An arginine gave this site its character: it stood one helical turn before a glutamate, among greasy and aromatic side chains, so a binder had to handle both charge and oil. The target was the HEPN AbiU2-like domain-containing protein from Gammaproteobacteria, and the binder was a 77-residue minibinder. Every structure and every outcome below was computed; nothing was measured.

Target sequence: MKIEMGTAEDYHHCIAIKHEYFKCRDAFEQFRKSAESLILSGYEKQKSYRAYNSYSYFIHHLYEFLLACHARDYENSNITNKKGPERIEFLDSLITEDTYRVVKARIDRIKQGRAPSHENDISHYEQLLPIPELFALDFRVHRNKLAGHASYERTKNFNLTNFYEKYHFYLYLLYVDVGDSWGRQSTEFPEFEDVTNFMRTMVRK

Starting binder sequence: MTEEEKKEYLKLKTQLIILKTAERIVEEAIEKTEDEEKKEFLEEILEDIESGLDKVREKLFKKFPVLAYLVMSMYLN

That arginine was the target's R32, and the glutamate its E36. Around them lay the target's F28, F31, A35, I39 and L40, with F169, Y172, Y175 and V176 on one side and the loop residues S117 and H118 on another. In the starting design, binder helix 1 placed Y9 and K13 by the target's E36, and K13 also sat close to R32, a like charge. Helix 2 set R57 and F61 against H118. Helix 3 laid L67, Y69, L70 and S73 across the oily and aromatic surface. Each step below was compared with the parent, the best-ranked design up to that point.

The first step combined L10F, L67I and Y69Q. In the parent, L10 only grazed the target's L40, L67 packed on E36 and I39, and Y69 lay against F169 and Y172. The variant ranked lower, and the model could not place it reliably, so its new contacts could not be read. Glutamine lacks the aromatic ring that Y69 offered to F169 and Y172, which may have contributed, but the three mutations were not separated.

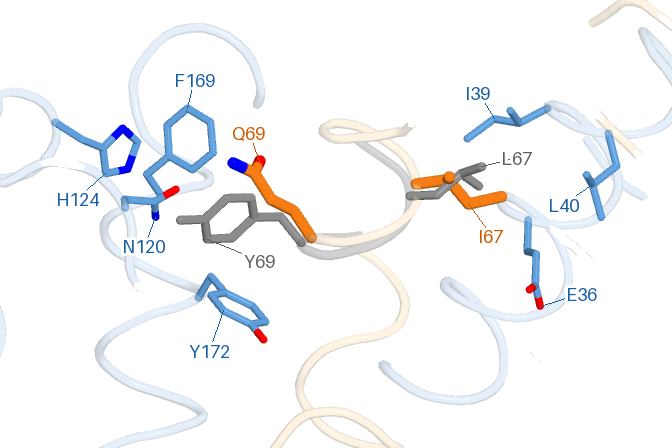
Close-up of Y69Q and L67I, with the old side chains in gray, the new ones in orange and target residues including I39, F169 and Y172 in blue. Here and below, any dashes link polar atoms that lie close in one sampled model; the description keeps to bonds found in a majority of the models.

The next step changed the binder's own E36 to glycine (E36G) and added V71I and Y75F. Binder residues E36 and Y75 had no lasting contact with the target, while V71 skimmed the target's R32 and E36. This variant ranked higher and became the parent. The mutated positions touched no more than before. The gains lay elsewhere: a backbone hydrogen bond from Y69 to Y172, a hydrogen bond from S73 to E29, and packing of L76 on Y175. The contacts did not show which mutation helped.

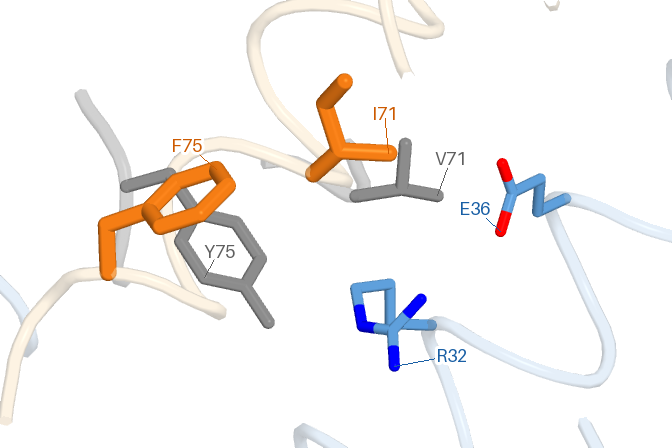
Close-up of V71I and Y75F near the target's R32 and E36.

E58H and L67Y came next. E58, on helix 2, packed on and hydrogen-bonded to the target's S117; L67 covered E36 and I39. The pair ranked far lower, without a dependable predicted complex. Tyrosine is bulkier than leucine and may have fitted poorly beside I39, though the histidine could equally have been at fault. The parent stayed.

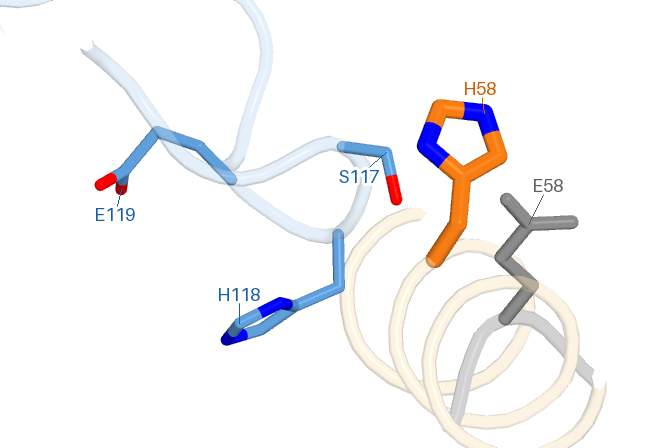
Close-up of E58H beside the target's S117, H118 and E119.

M1F and K13T were then tried together. M1 packed on the target's L40, and K13 formed a salt bridge with E36 despite the nearby R32. The result ranked far lower, again with no pose firm enough to interpret. Threonine carries no charge to pair with E36, a likely part of the loss, but M1F was not tested apart from it.

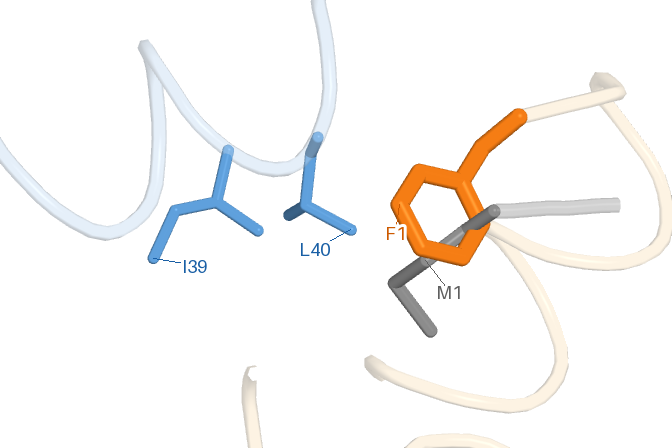
Close-up of M1F near the target's I39 and L40.

L70V was a single mutation in the middle of helix 3, where L70 packed on the target's F31, R32 and A35. It ranked far lower. V70 kept only R32, and the backbone hydrogen bond from Y69 to Y172 disappeared, even though D54 gained packing and a hydrogen bond at S117 and I71 packed on R32. Valine is smaller than leucine, and probably left the surface at F31 and A35 uncovered.

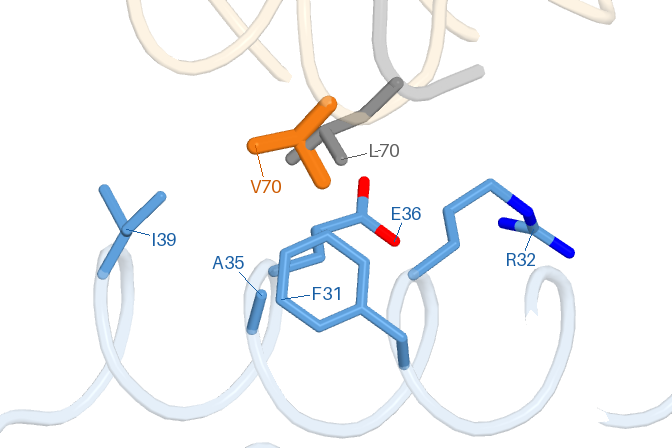
Close-up of L70V with the target's F31, R32, A35, E36 and I39.

The following step joined R57K, L67S and I71L. R57 packed on H118 and hydrogen-bonded to it, L67 covered E36 and I39, and I71 made slight contact with R32 and E36. The variant ranked far lower, and its interface was not predicted clearly. Serine is small and polar, a weak substitute for leucine against I39, but the other two changes could not be excluded.

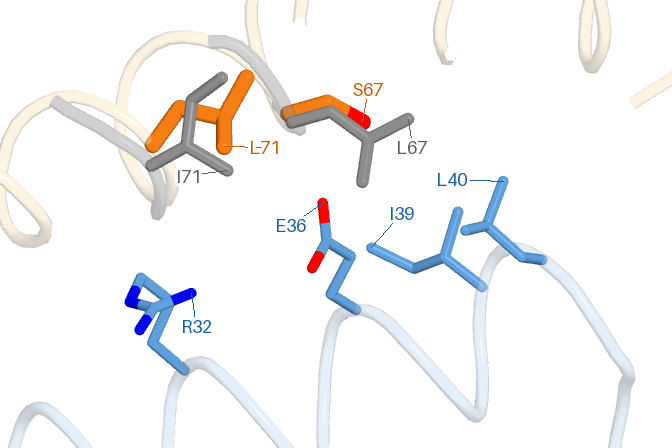
Close-up of L67S and I71L with the target's R32, E36, I39 and L40.

R57Y and L70N returned to two of these positions: R57 at H118, and L70 on F31, R32 and A35. Together they ranked far lower. Y57 still packed on H118 but lost the hydrogen bond. N70 reached F28, R32 and a hydrogen bond to H168, yet gave up F31 and A35. A polar amide was probably a poor replacement for leucine on that oily patch, and the new hydrogen bond did not make up for it.

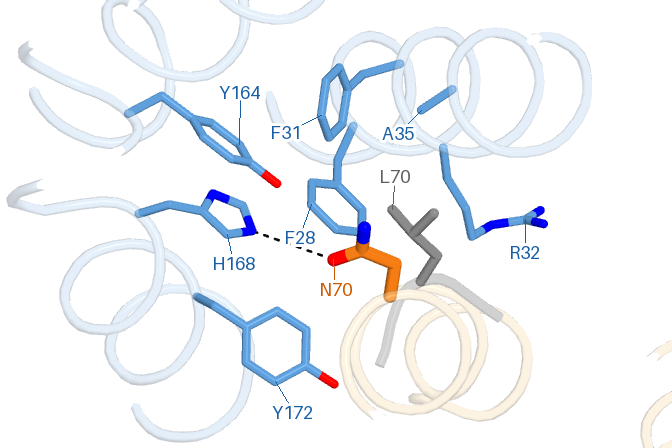
Close-up of L70N with target residues including F31, R32, A35 and H168.

M1I, L10F and D54P changed three positions at the edges of the contact: M1 packed on L40, L10 grazed the same residue, and D54 lightly met S117. The variant ranked far lower. I1 still packed on L40, F10 lost its slight contact, and P54 packed on S117. These small shifts did not explain so large a drop. Proline can disturb a helix, and position 54 lies in helix 2, but that remained a guess.

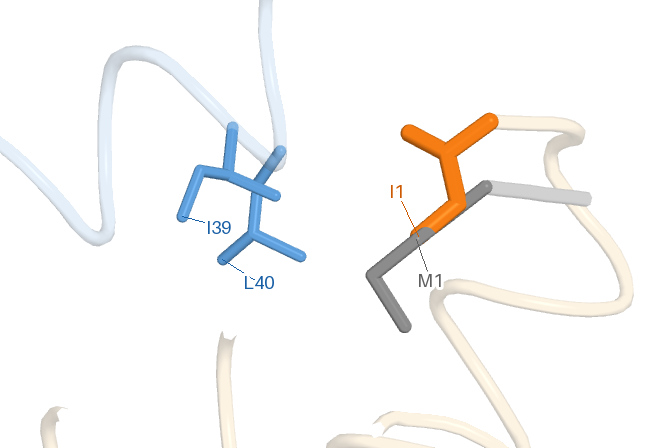
Close-up of M1I near the target's I39 and L40.

M1L, K13A and L76M followed. M1 packed on L40, K13 held its salt bridge with E36, and L76 packed on Y175, V176 and R184, with a backbone hydrogen bond to R184. The trio ranked far lower, and no trustworthy contacts emerged. Alanine removes the charge facing E36, which may have mattered most, although nothing isolated it.

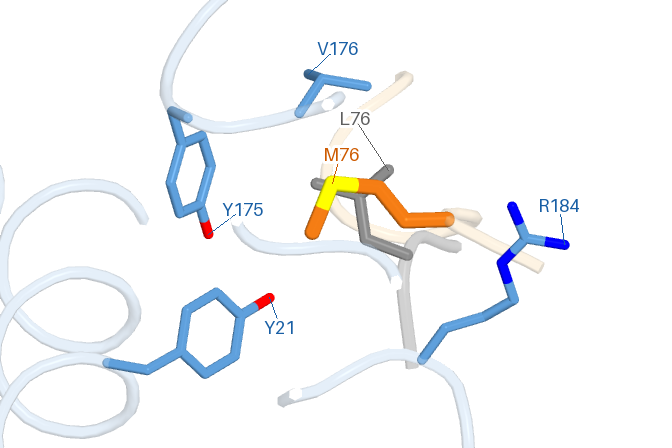
Close-up of L76M with the target's Y21, Y175, V176 and R184.

K13L and L67I then tested the salt bridge to E36 alongside the leucine on E36 and I39. This pair also ranked far lower, with the binding pose left uncertain. Leucine at 13 could not pair with E36 and would have set an oily side chain between two charged ones. L67I kept the oily character and changed only the shape, so its share of the loss was unclear.

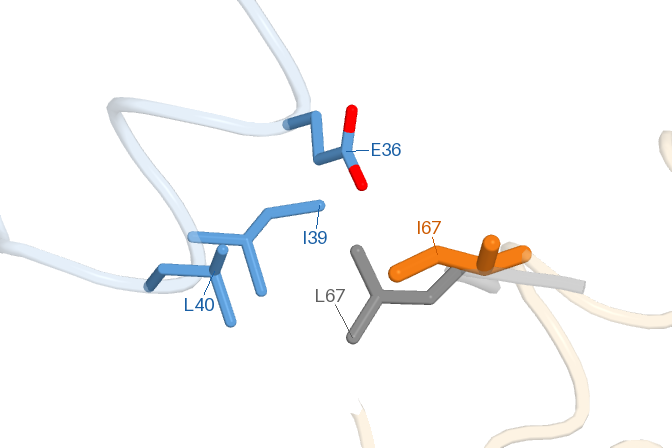
Close-up of L67I, the variant laid onto the parent's pose, with the target's E36, I39 and L40.

E58G and L76E addressed both ends of the interface: E58 bonded to S117, and L76 packed on Y175, V176 and R184. The variant ranked lower. G58 only brushed H118. E76 kept V176 and the backbone hydrogen bond to R184, but lost its packing on Y175 and R184 and came near D177, another acid. That like charge was a plausible cost. Y69 exchanged its backbone hydrogen bond to Y172 for one to H124, D54 gained a backbone hydrogen bond to S117, and S73 left F28.

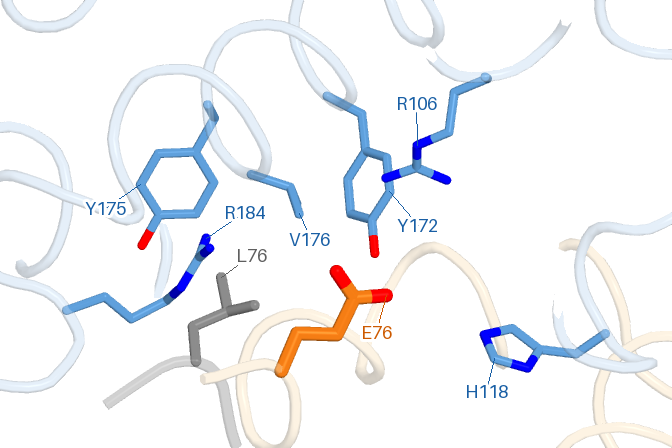
Close-up of L76E with target residues including Y175, V176 and R184.

M1Y stood alone, replacing a methionine that packed on L40. It ranked lower. Y1 packed on I39 instead, while L67 picked up L40. The binder thus still covered both residues, and the contacts gave no clear reason for the loss; the larger, stiffer ring may simply have suited the spot less well.

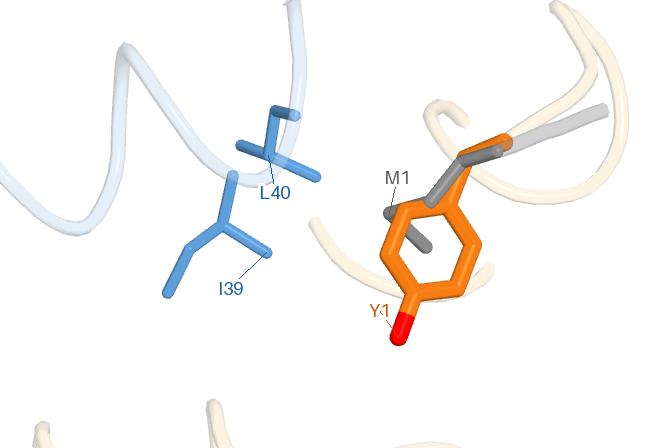
Close-up of M1Y beside the target's I39 and L40.

R57M and Y69K came as a pair. R57 packed on and hydrogen-bonded to H118; Y69 packed on F169 and Y172, hydrogen-bonded to N120 and made a backbone hydrogen bond to Y172. The variant ranked lower. M57 stayed packed on H118, but K69 kept only the backbone hydrogen bond. Losing the aromatic ring from F169 and Y172 was the likelier cause.

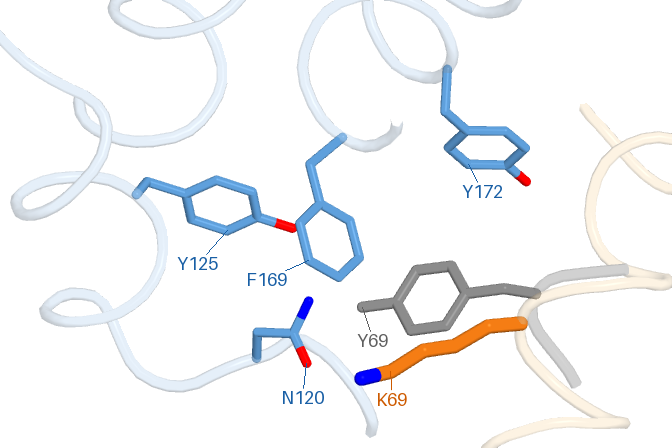
Close-up of Y69K with the target's N120, Y125, F169 and Y172.

R57M appeared again, now with E58V. The old residues hydrogen-bonded to H118 and S117 respectively and packed on them. This variant ranked higher and became the new parent. M57 still packed on H118 and V58 on S117; both side-chain hydrogen bonds were gone, while D54 gained one to S117. Uncharged, oily side chains apparently served this loop well enough, though the pair could not be split.

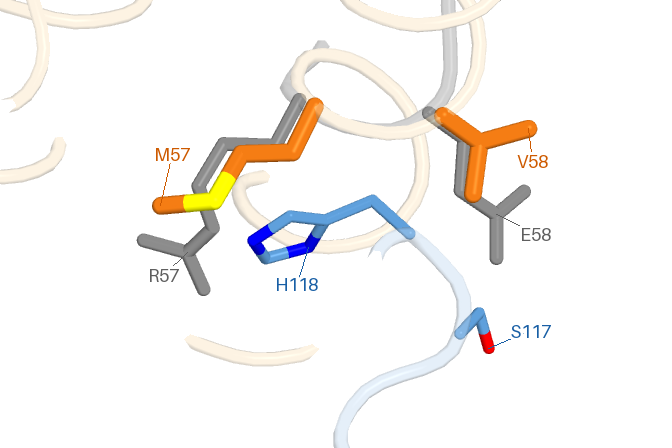
Close-up of E58V and R57M beside the target's S117 and H118.

Y9E, M72F and S73A were made on that parent. Y9 packed on the target's E36 and L40 and hydrogen-bonded to E36; M72 grazed Y172; S73 packed on F28 and hydrogen-bonded to E29. The variant ranked far lower, with no convincing predicted arrangement. An acid at position 9 would have faced the acid E36, a probable source of repulsion, but the three changes were not separated.

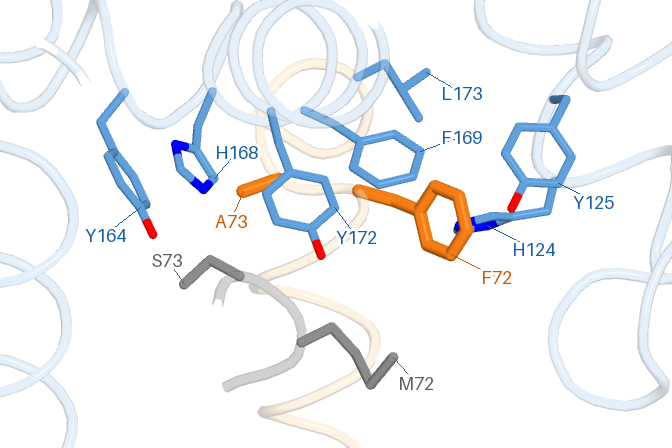
Close-up of M72F and S73A, the variant laid onto the parent's pose, with target residues including F169 and Y172.

S73P changed one residue on helix 3, where serine touched F28 and E29. It ranked higher and was carried forward as the parent. P73 packed on F28, Y172 and Y175, giving up the hydrogen bond to E29; I71 packed on R32, and N77 gained a hydrogen bond to Y21. Proline's oily ring probably suited the three aromatic residues better than a small polar side chain.

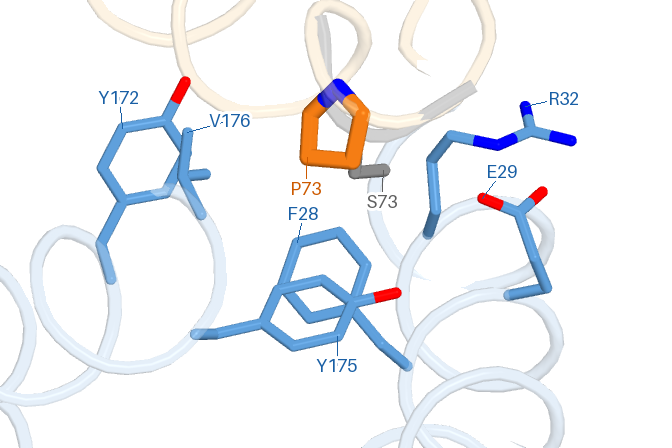
Close-up of S73P with target residues including F28, E29, Y172 and Y175.

M72F was then tried by itself, at a methionine that just met Y172. It ranked level with the parent, which was kept. F72 made only light contact with H118, Y172 and V176, and M1 lost its packing on I39. So little firm contact was consistent with so little change.

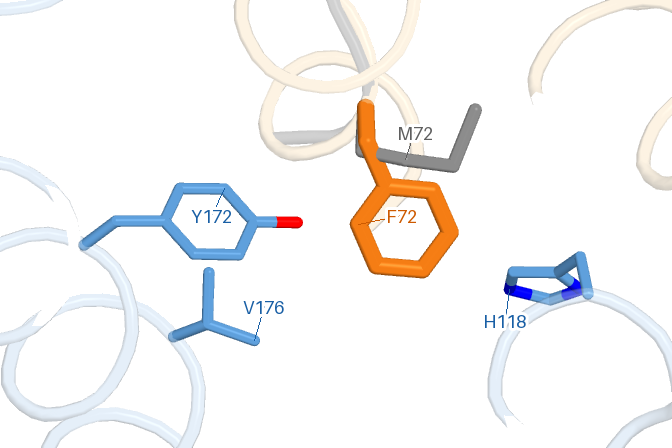
Close-up of M72F with the target's H118, Y172 and V176.

M57R and P73V altered two residues gained earlier: M57 on H118, and P73 on F28, Y172 and Y175. The variant ranked lower. Both new side chains packed on the same residues as the old, and Y69 gained a hydrogen bond to N120. However, L70 lost E36, I71 lost R32 and N77 lost Y21. Those losses fitted the lower rank, but did not show which mutation caused them.

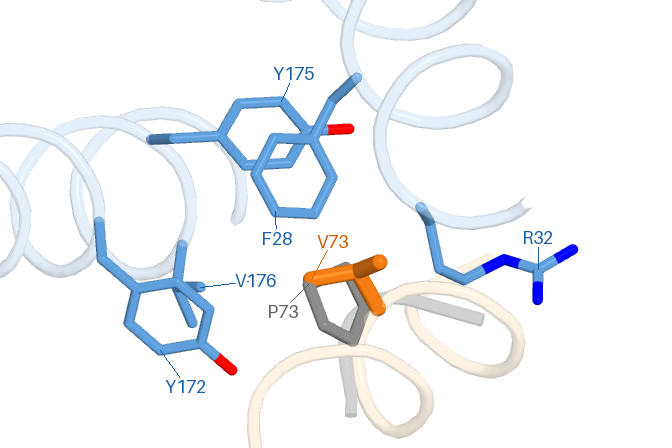
Close-up of P73V with the target's F28, R32, Y172, Y175 and V176.

The S73P design therefore remained the best overall. It carried E36G, R57M, E58V, V71I, S73P and Y75F, and ranked far higher than the starting design.

Final binder sequence: MTEEEKKEYLKLKTQLIILKTAERIVEEAIEKTEDGEKKEFLEEILEDIESGLDKVMVKLFKKFPVLAYLIMPMFLN

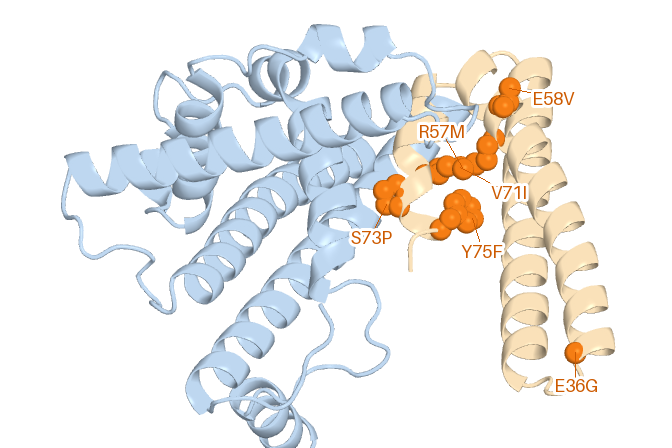
The whole final complex, with the target in pale blue, the binder in pale orange and the side chains that differ from the start as orange spheres.

For this target, the predictions favored an oily helix 3 with a few well-placed polar groups around it. The firmest lesson was L70: leucine covered F31 and A35, valine alone cost a great deal, and asparagine also failed in company. Position 73 favored proline against F28, Y172 and Y175. Position 69 favored an aromatic side chain on F169 and Y172, since glutamine and lysine both ranked lower, each with other changes. L67 was best left as leucine over E36 and I39; isoleucine, tyrosine and serine all lost, though never tested alone.

On helix 1, a positive charge at 13 was favored to pair with the target's E36, as threonine, alanine and leucine all ranked far lower in combinations. Tyrosine at 9 was worth keeping, and an acid there was best avoided. At the H118 and S117 loop, methionine at 57 and valine at 58 were favored as a pair, so charge was not essential. M1 was best kept, with tyrosine the only replacement tested alone. An acid at 76, near D177, was also best avoided, while position 72 accepted methionine or phenylalanine about equally.